One tyrosine stood out on the face of the target, the ribosomal processing cysteine protease Prp from Bacillota. In the starting model, more residues of the binder, a nanobody, touched it than touched any other residue. Everything reported here is computed, not measured: structures came from a prediction model, and its interface score, not an assay, decided each outcome. Numbering runs sequentially along each chain as shown.

The target sequence: MIDIKVERRRKEFVITITGHAQYAEPGKDIVCSAISALFENLIQSIEELTGACIYHDQTEGWHQIYGNHAEDDAILLVESFRLGCMSIASAYPDHVQCAYMKKG

The starting nanobody: QVQLQESGGGLVQAGGSLRLSCAASGHTDDIAIVGWFRQAPGKEREFVGAIILIIEKISYADSVKDRFTISRDNAKNTVYLEMNNLKPEDTAVYYCAAEDQPYNDLGSASIYSYWGQGTQVTVSS

Predicted starting complex, target first:
Amino acid sequence: MIDIKVERRRKEFVITITGHAQYAEPGKDIVCSAISALFENLIQSIEELTGACIYHDQTEGWHQIYGNHAEDDAILLVESFRLGCMSIASAYPDHVQCAYMKKG
Amino acid sequence: QVQLQESGGGLVQAGGSLRLSCAASGHTDDIAIVGWFRQAPGKEREFVGAIILIIEKISYADSVKDRFTISRDNAKNTVYLEMNNLKPEDTAVYYCAAEDQPYNDLGSASIYSYWGQGTQVTVSS
Repeated sequence: MIDIKVERRRKEFVITITGHAQYAEPGKDIVCSAISALFENLIQSIEELTGACIYHDQTEGWHQIYGNHAEDDAILLVESFRLGCMSIASAYPDHVQCAYMKKG
Repeated sequence: QVQLQESGGGLVQAGGSLRLSCAASGHTDDIAIVGWFRQAPGKEREFVGAIILIIEKISYADSVKDRFTISRDNAKNTVYLEMNNLKPEDTAVYYCAAEDQPYNDLGSASIYSYWGQGTQVTVSS
């Protein structure tokens, strides 16, 4: 199962993705591919389209973004990512779950 | 405006331990990363380790990995460098540094906007 956690506080955000969908074999798992595409698009979009500063890390079964100085444009992209992840989780509830936490 | 103050340096025998503290004051709410650097006489300043505070991601230089530990106080205004199994080659002035923006390359001194004055660590054989 993929576990997606989106945490927000004011102008900061942390996104953590752990695990594997286990929907199909590695290389043929469309659920893993969909989440990976959303994640990569989010990184590229924040870096190219906004002034927010991010740290990102990717290792097997662990992906994380930390950003701060996030204005409305970066926050909108984070919300867009969350909505996409929620849509995939709704379609594949045995393989993906997504949680959102807003602090302050 | 962030002010950093190192403490805990001194003279220690090889194989011994020291714990350095980096206390931050001023507008500390936005500090994203704290790094430790050191400079031996006649050498360039080198990276020791760093922490991204909110996610607690810690990185170390290979030369100190498994001997040094970075941690932070629950109050989040103090970062520690615990140095164990010290060697004479660890002798240097140790500096803490801070930056309010996250970066992937934590080991570059040029990314840090705020620096302490340094504390001397001397390891005798």

That tyrosine is the target's Tyr66. In the starting model it met Ala32 from the binder's CDR1 loop, Ile52, Ile54 and Ile55 from CDR2, and Pro102 from CDR3. Nearby, the binder's Lys57 formed a salt bridge with the target's Asp57, and the backbone of its Asp100 hydrogen-bonded to the target's Asn68. The starting nanobody was the first parent, and each design below is compared with the parent of its moment.

The first design carried Ile55→Val/Asp100→His. From what the model says, this pair likely diminishes binding, so the parent stayed as it was. In the parent, Ile55 lay against the target's Val14, Tyr55, Gln64 and Tyr66, while Asp100 touched His69 as well as hydrogen-bonding to Asn68. The variant could not be placed with confidence, so its contacts explain nothing, and the loss cannot be assigned to either substitution.

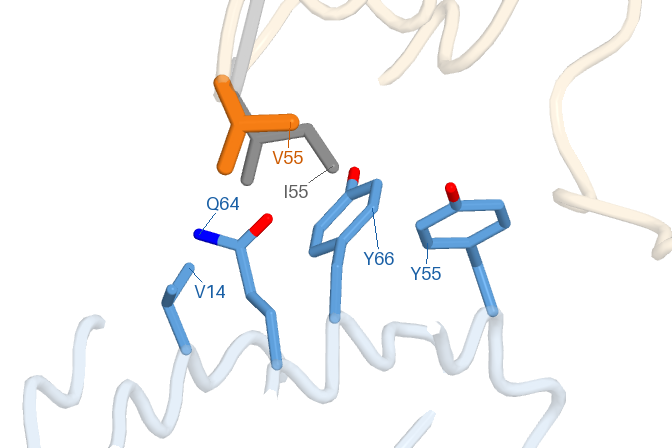
Close-up of Ile55→Val, with the variant laid onto the earlier design's pose: old side chain gray, new one orange, and the target's Val14, Tyr55, Gln64 and Tyr66 blue. Throughout, dashed lines are the polar contacts of just the one model drawn; the discussion ignores those that don't recur across predictions.

The next design changed one CDR3 residue, Asn104→Gln. With this substitution, the binder is expected to bind more tightly, and it became the parent. The Asn104 side chain had packed against the target's Tyr55 and hydrogen-bonded to the backbone of His56. Gln104 kept both contacts and also packed against His56. Glutamine carries the same amide on a longer side chain, and that extra reach may account for the gain.

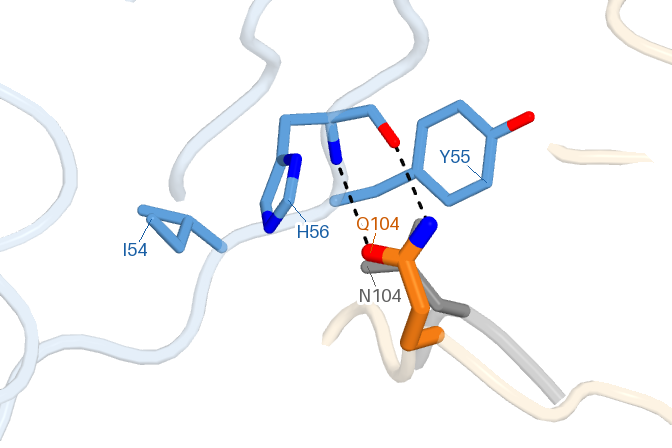
Close-up of Asn104→Gln, with the target's Ile54, Tyr55 and His56.

In CDR2, the substitution Ile54→Arg followed. In this binder, it is predicted to boost binding, and the design was carried forward as the parent. Ile54 had touched only the target's Tyr66. Arg54 kept that contact, packed against Glu12 and Val14, and formed salt bridges with Glu7 and Glu12. A positive charge facing two acidic residues is the probable reason. Elsewhere, the backbone of the binder's Asp30 gained a hydrogen bond to Asn68.

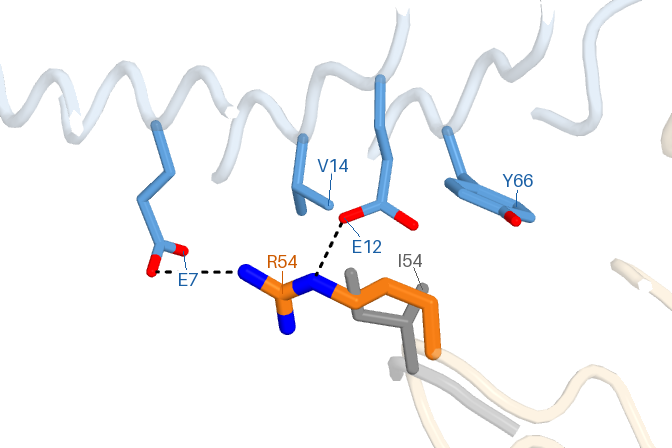
Close-up of Ile54→Arg, with the target's Glu7, Glu12, Val14 and Tyr66.

Ala32→Met/Gln101→Val altered CDR1 and CDR3 together. The pair likely makes the binder, relative to the parent, a much looser binder, and it was set aside. Ala32 had rested on the target's Tyr66, and Gln101 on Cys53 and His69. No trustworthy placement emerged for the variant, so the contacts cannot show whether the larger Met32, the loss of a polar group at 101, or both did the harm.

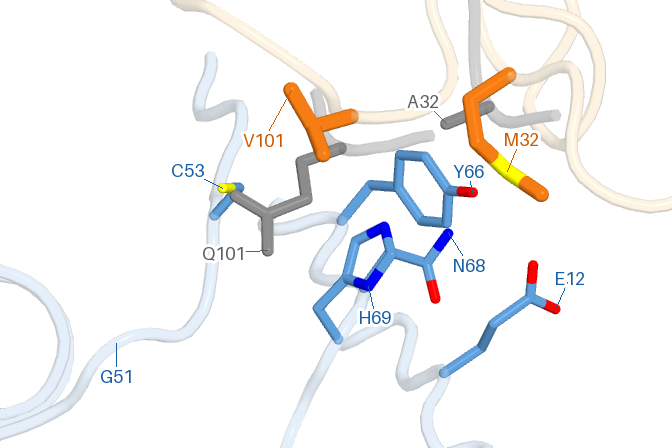
Close-up of Gln101→Val and Ala32→Met, with the target's Glu12, Gly51, Cys53, Tyr66, Asn68 and His69.

Ile55→Val was then made alone. From what the model says, it likely has no effect on binding, and the parent was kept. Val55 held every contact of Ile55: the target's Val14, Tyr55, Gln64 and Tyr66. The two side chains are both branched and greasy, differing by one carbon, so a neutral result is unsurprising. It also hints that valine was not the main problem in the earlier pair with His100, although the parent had changed in between.

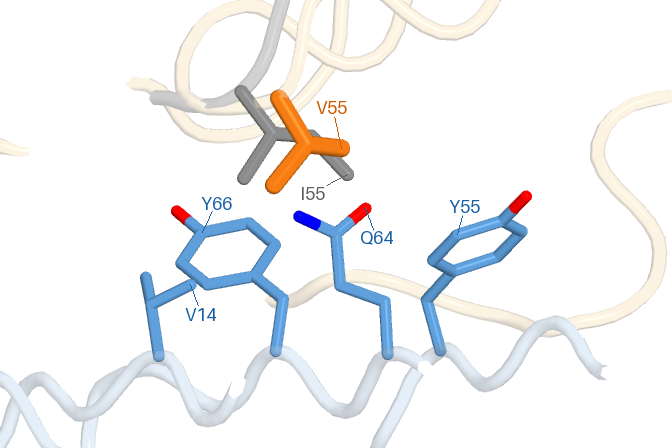
Close-up of Ile55→Val, with the target's Val14, Tyr55, Gln64 and Tyr66.

Position 55 was altered again in Ile55→Phe/Asp100→Ser. With this pair, the binder is expected to bind less tightly, and the parent did not change. Phe55 still met the target's Val14, Gln64 and Tyr66 but lost Tyr55. Ser100 kept the backbone hydrogen bond to Asn68 and the contact with His69. Away from the edits, Arg54 no longer packed against Glu12, nor Gln101 against His69, while Pro102 gained a backbone hydrogen bond with the target's Ile54. The bulk of phenylalanine may have disturbed the fit, but the pair does not isolate it.

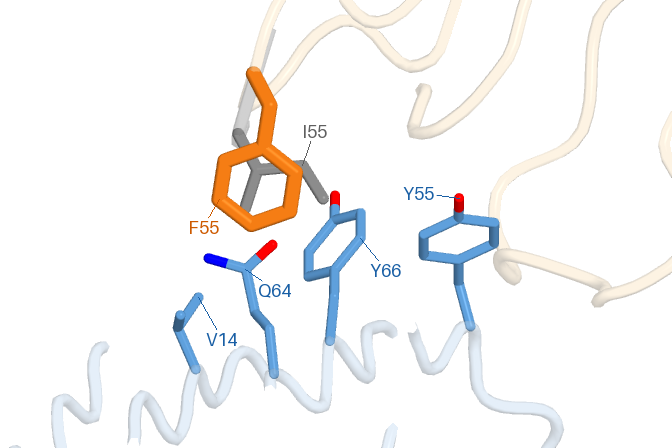
Close-up of Ile55→Phe, with the target's Val14, Tyr55, Gln64 and Tyr66.

The CDR3 substitution Pro102→Arg came next. In this binder, it is predicted to reduce binding severely, so the parent remained in place. Pro102 had packed against the target's Cys53, Ile54, Tyr66, Gly67 and Asn68; Arg102 made no lasting contact with the target. Asp30 lost its hydrogen bond to Asn68 and its contact with His69, and Ala32 came away from Tyr66. New contacts from Asp100 to His69, and from Tyr103 to Ile54 and Tyr55, did not compensate. A long, charged side chain probably suits this largely nonpolar patch poorly.

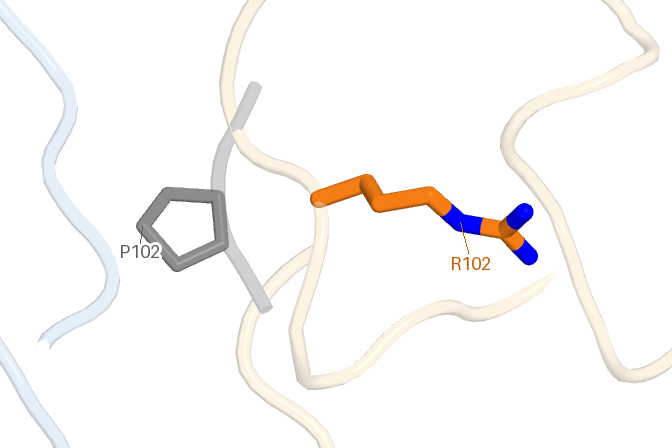
Close-up of Pro102→Arg, with the old binder laid onto the new pose and no target residue close enough to be drawn.

Pro102→Phe/Gln104→Asn changed the same position along with a neighbor. The pair likely makes the binder, relative to the parent, a tighter binder, and it became the new parent. Phe102 packed against the target's Cys53, Ile54, Tyr55 and Tyr66, and its backbone hydrogen-bonded to Asn68. Asn104 now packed against Cys53, and its side chain hydrogen-bonded to the backbone of Ile54 instead of His56. Asp30 exchanged its contacts with Asn68 and His69 for a salt bridge with Arg10, and Ala32 lost its packing on Tyr66. An aromatic ring among greasy and aromatic neighbors is a plausible source of the gain, though the two substitutions arrived together.

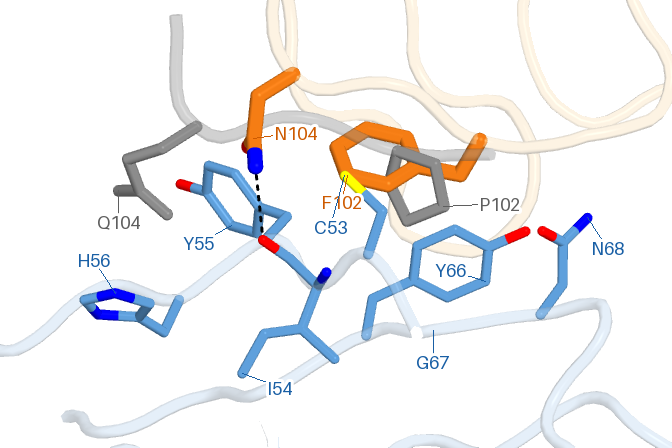
Close-up of Pro102→Phe and Gln104→Asn, with the target's Cys53, Ile54, Tyr55, His56, Tyr66, Gly67 and Asn68.

Asn104→Leu then tested that neighbor alone. From what the model says, it likely diminishes binding, and the parent was retained. Leu104 still packed against the target's Cys53, but the hydrogen bond to the backbone of Ile54 was gone, since leucine has no polar group to make one. That loss probably outweighed a new salt bridge between the binder's Asp30 and the target's Arg9.

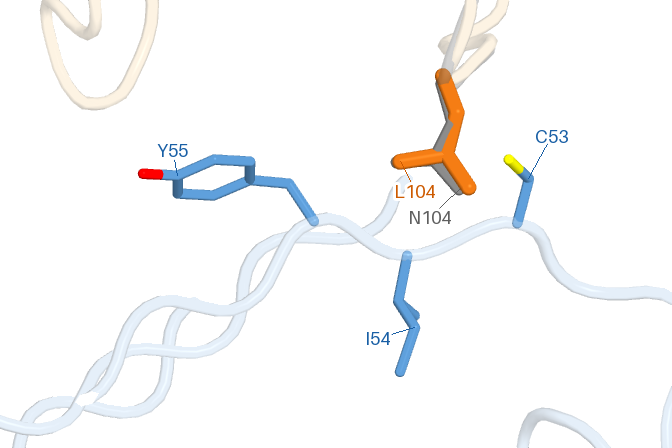
Close-up of Asn104→Leu, with the target's Cys53, Ile54 and Tyr55.

Ala32→Ile/Asp100→Ile put two greasy side chains into CDR1 and CDR3. With them, the binder is expected to bind far less tightly, and the parent stood. Ile32 did pack against the target's Tyr66 and Asn68, which Ala32 had only grazed. Yet residue 100 lost its backbone hydrogen bond to Asn68, as did Phe102, and Asp30 lost its salt bridge with Arg10. The lost polar contacts probably mattered more than the added packing, but which substitution caused them is unresolved.

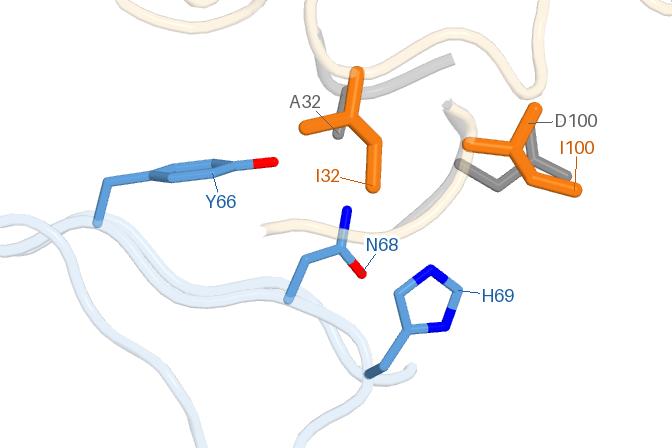
Close-up of Ala32→Ile and Asp100→Ile, with the target's Tyr66, Asn68 and His69.

Asp29→Glu was a small change in CDR1. In this binder, it is not predicted to alter binding, and the parent was left alone. Both side chains came only marginally near the target's Arg9. They carry the same negative charge, and a residue so lightly engaged probably has little to gain or lose.

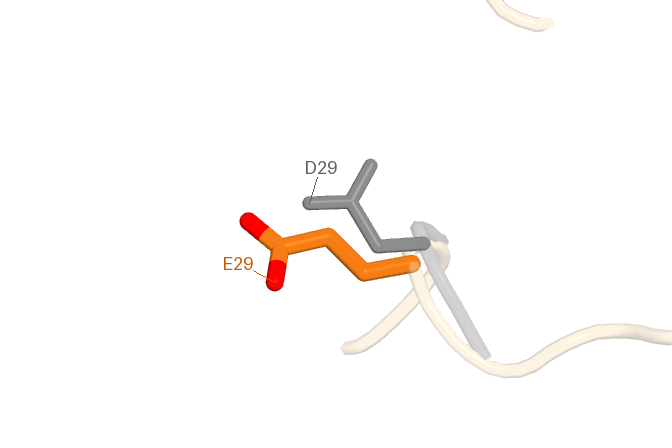
Close-up of Asp29→Glu, with no target residue close enough to be drawn.

Ile55→Val was repeated on the newer parent. It likely makes the binder, relative to the parent, neither tighter nor looser, and it was not carried forward. This time Val55 lost the contact with the target's Val14 but kept Tyr55, Gln64 and Tyr66. The slightly smaller side chain again appears to be an adequate substitute.

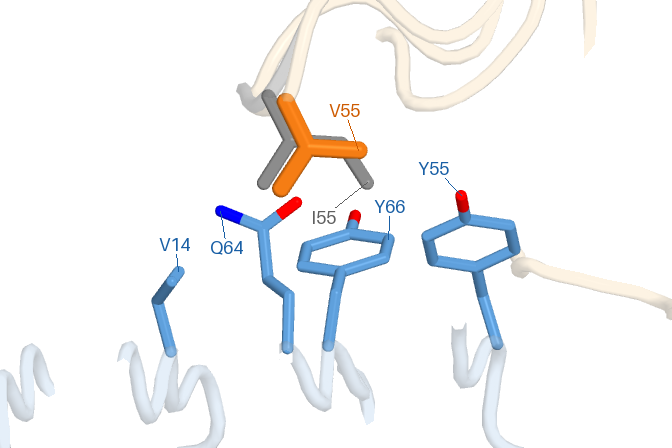
Close-up of Ile55→Val, with the target's Val14, Tyr55, Gln64 and Tyr66.

Phe102→Val took the aromatic ring away from position 102. From what the model says, it likely diminishes binding, and Phe102 stayed in the parent. Val102 kept the backbone hydrogen bond to Asn68 and packed against the target's Ile54, Tyr66, Gly67 and Asn68, but it no longer reached Cys53 or Tyr55. Gln101 gained a contact with Cys53, and Asn104 a hydrogen bond to the backbone of His56, while Asp30 lost its salt bridge with Arg10. Valine is smaller and has no ring, which probably left this patch less well covered.

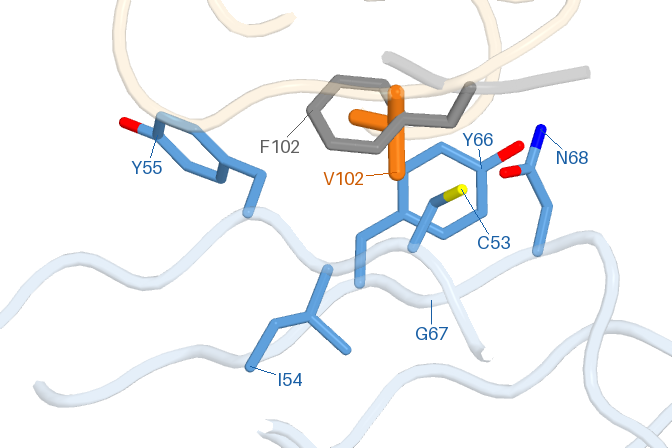
Close-up of Phe102→Val, with the target's Cys53, Ile54, Tyr55, Tyr66, Gly67 and Asn68.

Arg54→Glu/Gln101→Gly reversed a charge in CDR2 and removed a side chain in CDR3. With this pair, the binder is expected to bind much less tightly, and the parent was unchanged. Arg54 had held salt bridges with the target's Glu7 and Glu12, and Gln101 had packed against His69. The variant's pose was too uncertain to read. Glutamate near two glutamates should be repelled, a likely contributor, but the share due to Gly101 is unknown.

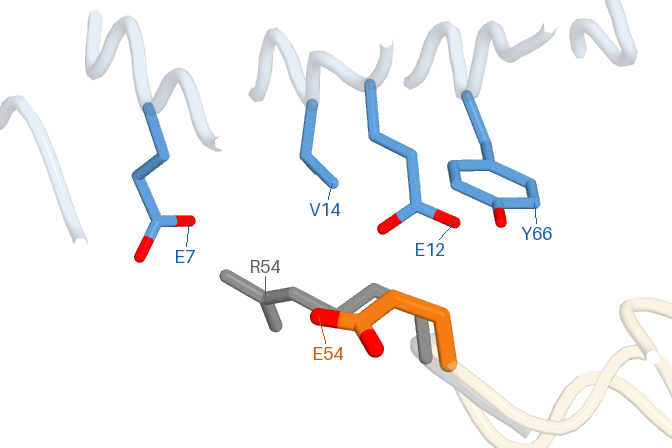
Close-up of Arg54→Glu, with the target's Glu7, Glu12, Val14 and Tyr66.

Asp30→Lys/Phe102→Tyr followed. In this binder, the pair is predicted to leave binding unaltered, and the parent was kept. Tyr102 reproduced the contacts of Phe102 with the target's Cys53, Ile54, Tyr55 and Tyr66, along with the backbone hydrogen bond to Asn68. Lys30 lost the salt bridge with Arg10 and found no stable partner. The retained aromatic ring probably preserved the main contacts, though two small opposing effects could also have canceled.

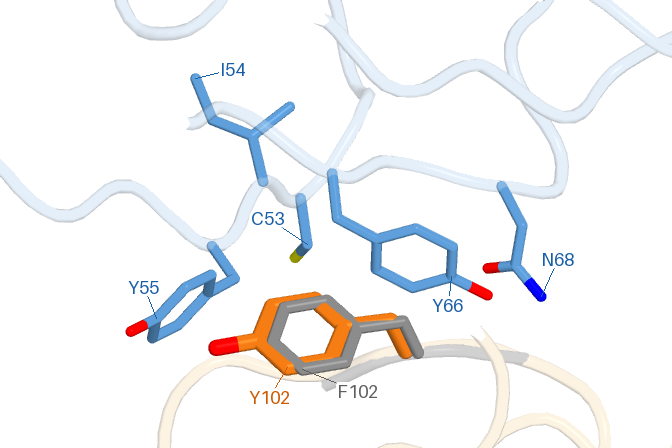
Close-up of Phe102→Tyr, with the target's Cys53, Ile54, Tyr55, Tyr66 and Asn68.

Phe102→Pro/Ser113→Thr restored the original proline at 102. The pair likely makes the binder, relative to the parent, a looser binder, and it was dropped. Pro102 packed against the target's Cys53, Ile54 and Tyr66 but lost Tyr55 and the backbone hydrogen bond to Asn68. Asp30 traded its salt bridge with Arg10 for contacts with Asn68 and His69, and Ala32 again packed against Tyr66. Residue 113 had no stable target contact in either form, so the loss of the ring at 102 is the likelier cause.

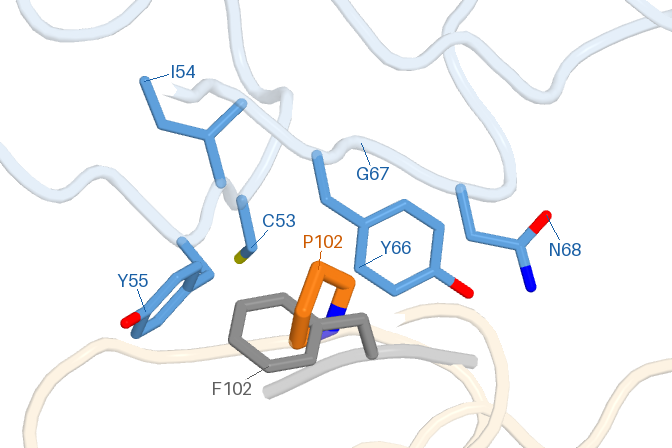
Close-up of Phe102→Pro, with the target's Cys53, Ile54, Tyr55, Tyr66, Gly67 and Asn68.

Lys57→Asp/Phe102→Lys changed charge in both CDR2 and CDR3. From what the model says, the pair likely diminishes binding strongly, and the parent survived. Lys57 had packed against the target's Tyr55, and Phe102 had covered its nonpolar patch. The variant yielded no reliable pose. Placing a charged lysine where the ring had been is a plausible fault, but Asp57 may have contributed.

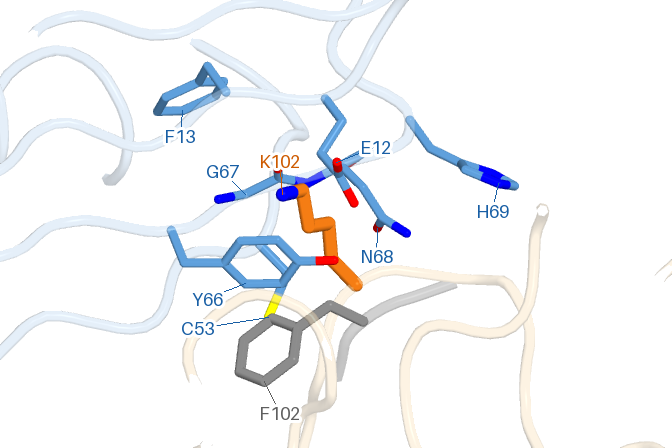
Close-up of Phe102→Lys, with the variant laid onto the earlier design's pose and the target's Glu12, Phe13, Cys53, Tyr66, Gly67, Asn68 and His69.

Asp100→Lys/Gln101→Arg brought two positive charges into CDR3. With this pair, the binder is expected to bind more tightly, and it became the parent. Lys100 kept the backbone hydrogen bond to Asn68, and Arg101 still packed against the target's His69. The only listed difference was a loss, the salt bridge between Asp30 and Arg10. The contacts therefore do not explain the gain, nor do they divide it between the two residues.

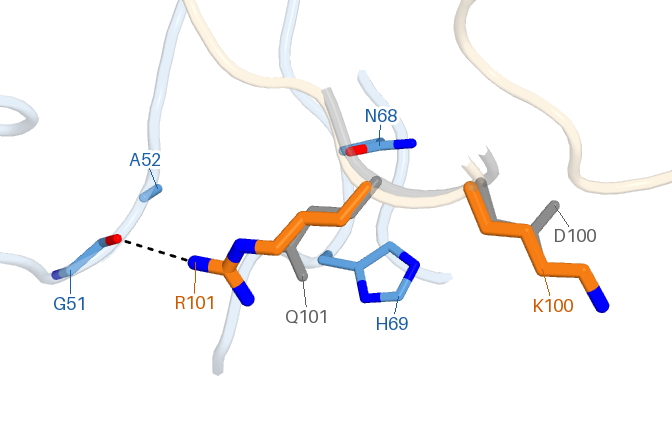
Close-up of Gln101→Arg and Asp100→Lys, with the target's Gly51, Ala52, Asn68 and His69.

Arg101→Lys/Tyr103→Phe made two conservative changes in the same loop. In this binder, the pair is not predicted to alter binding, and the parent was retained. Lys101 packed against the target's His69 as Arg101 had, and residue 103 made only slight contact with Cys53 in both forms. Keeping the positive charge at 101 and the aromatic ring at 103 probably left little to distinguish the designs.

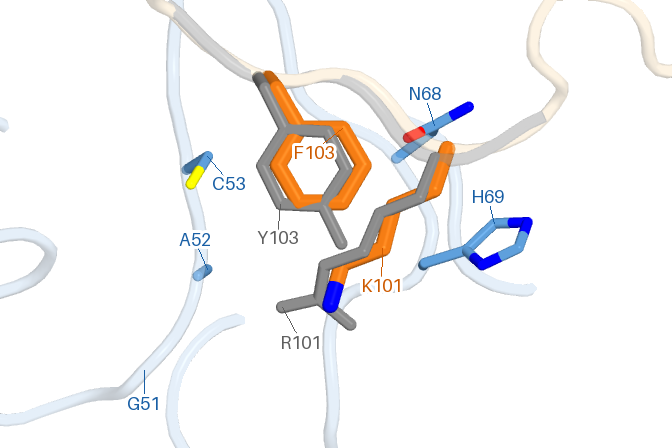
Close-up of Arg101→Lys and Tyr103→Phe, with the target's Gly51, Ala52, Cys53, Asn68 and His69.

The best design overall was therefore the parent carrying Lys100 and Arg101, predicted to bind far more tightly than the starting nanobody. It differed from the start by Ile54→Arg, Asp100→Lys, Gln101→Arg and Pro102→Phe; position 104 had returned to its original asparagine.

The best design: QVQLQESGGGLVQAGGSLRLSCAASGHTDDIAIVGWFRQAPGKEREFVGAIILRIEKISYADSVKDRFTISRDNAKNTVYLEMNNLKPEDTAVYYCAAEKRFYNDLGSASIYSYWGQGTQVTVSS

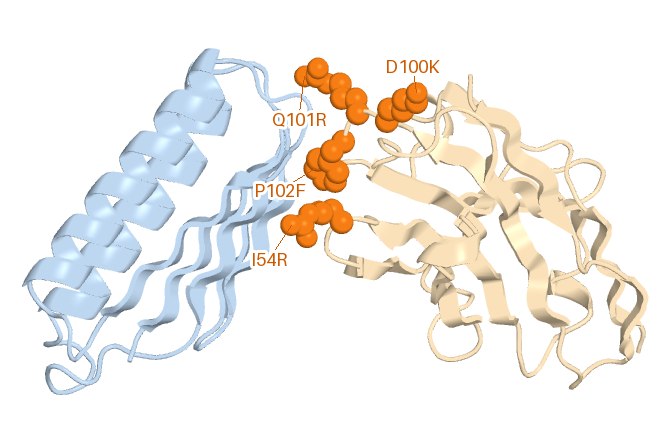
The whole final complex, with the target pale blue, the binder pale orange, and the side chains that differ from the start shown as orange spheres.

Taken together, the predictions favor a binder that covers Tyr66 and its neighbors with greasy and aromatic side chains and meets the acidic edge with positive charge. At binder position 54, arginine suited the target's Glu7 and Glu12; glutamate there is best avoided, though it was tried only alongside another change. Position 55 accepted isoleucine or valine equally, while phenylalanine appeared only in a weaker pair. Position 102 favored an aromatic ring, phenylalanine or tyrosine, against Cys53, Ile54, Tyr55 and Tyr66. Valine and arginine fared worse there on their own, as did proline and lysine in pairs.

Position 104 called for a side chain able to hydrogen-bond to the target's backbone: asparagine and glutamine both served, and leucine did not. At position 100, the backbone hydrogen bond to Asn68 seems worth keeping, but it was not sufficient, since the serine pair kept it and still lost ground. Lysine at 100 with arginine at 101 was favored for reasons the contacts leave open, and lysine at 101 looked equivalent. Valine and glycine at 101, larger greasy residues at 32, and aspartate at 57 appeared only in losing pairs, so they call for caution, not a firm rule. The salt bridge from Asp30 to Arg10 seems dispensable, since the best design did without it. Ile52 and Lys57 remained in the final interface, packed against Tyr55, with Ile52 also touching Tyr66; Ile52 was never varied, so its importance remains untested.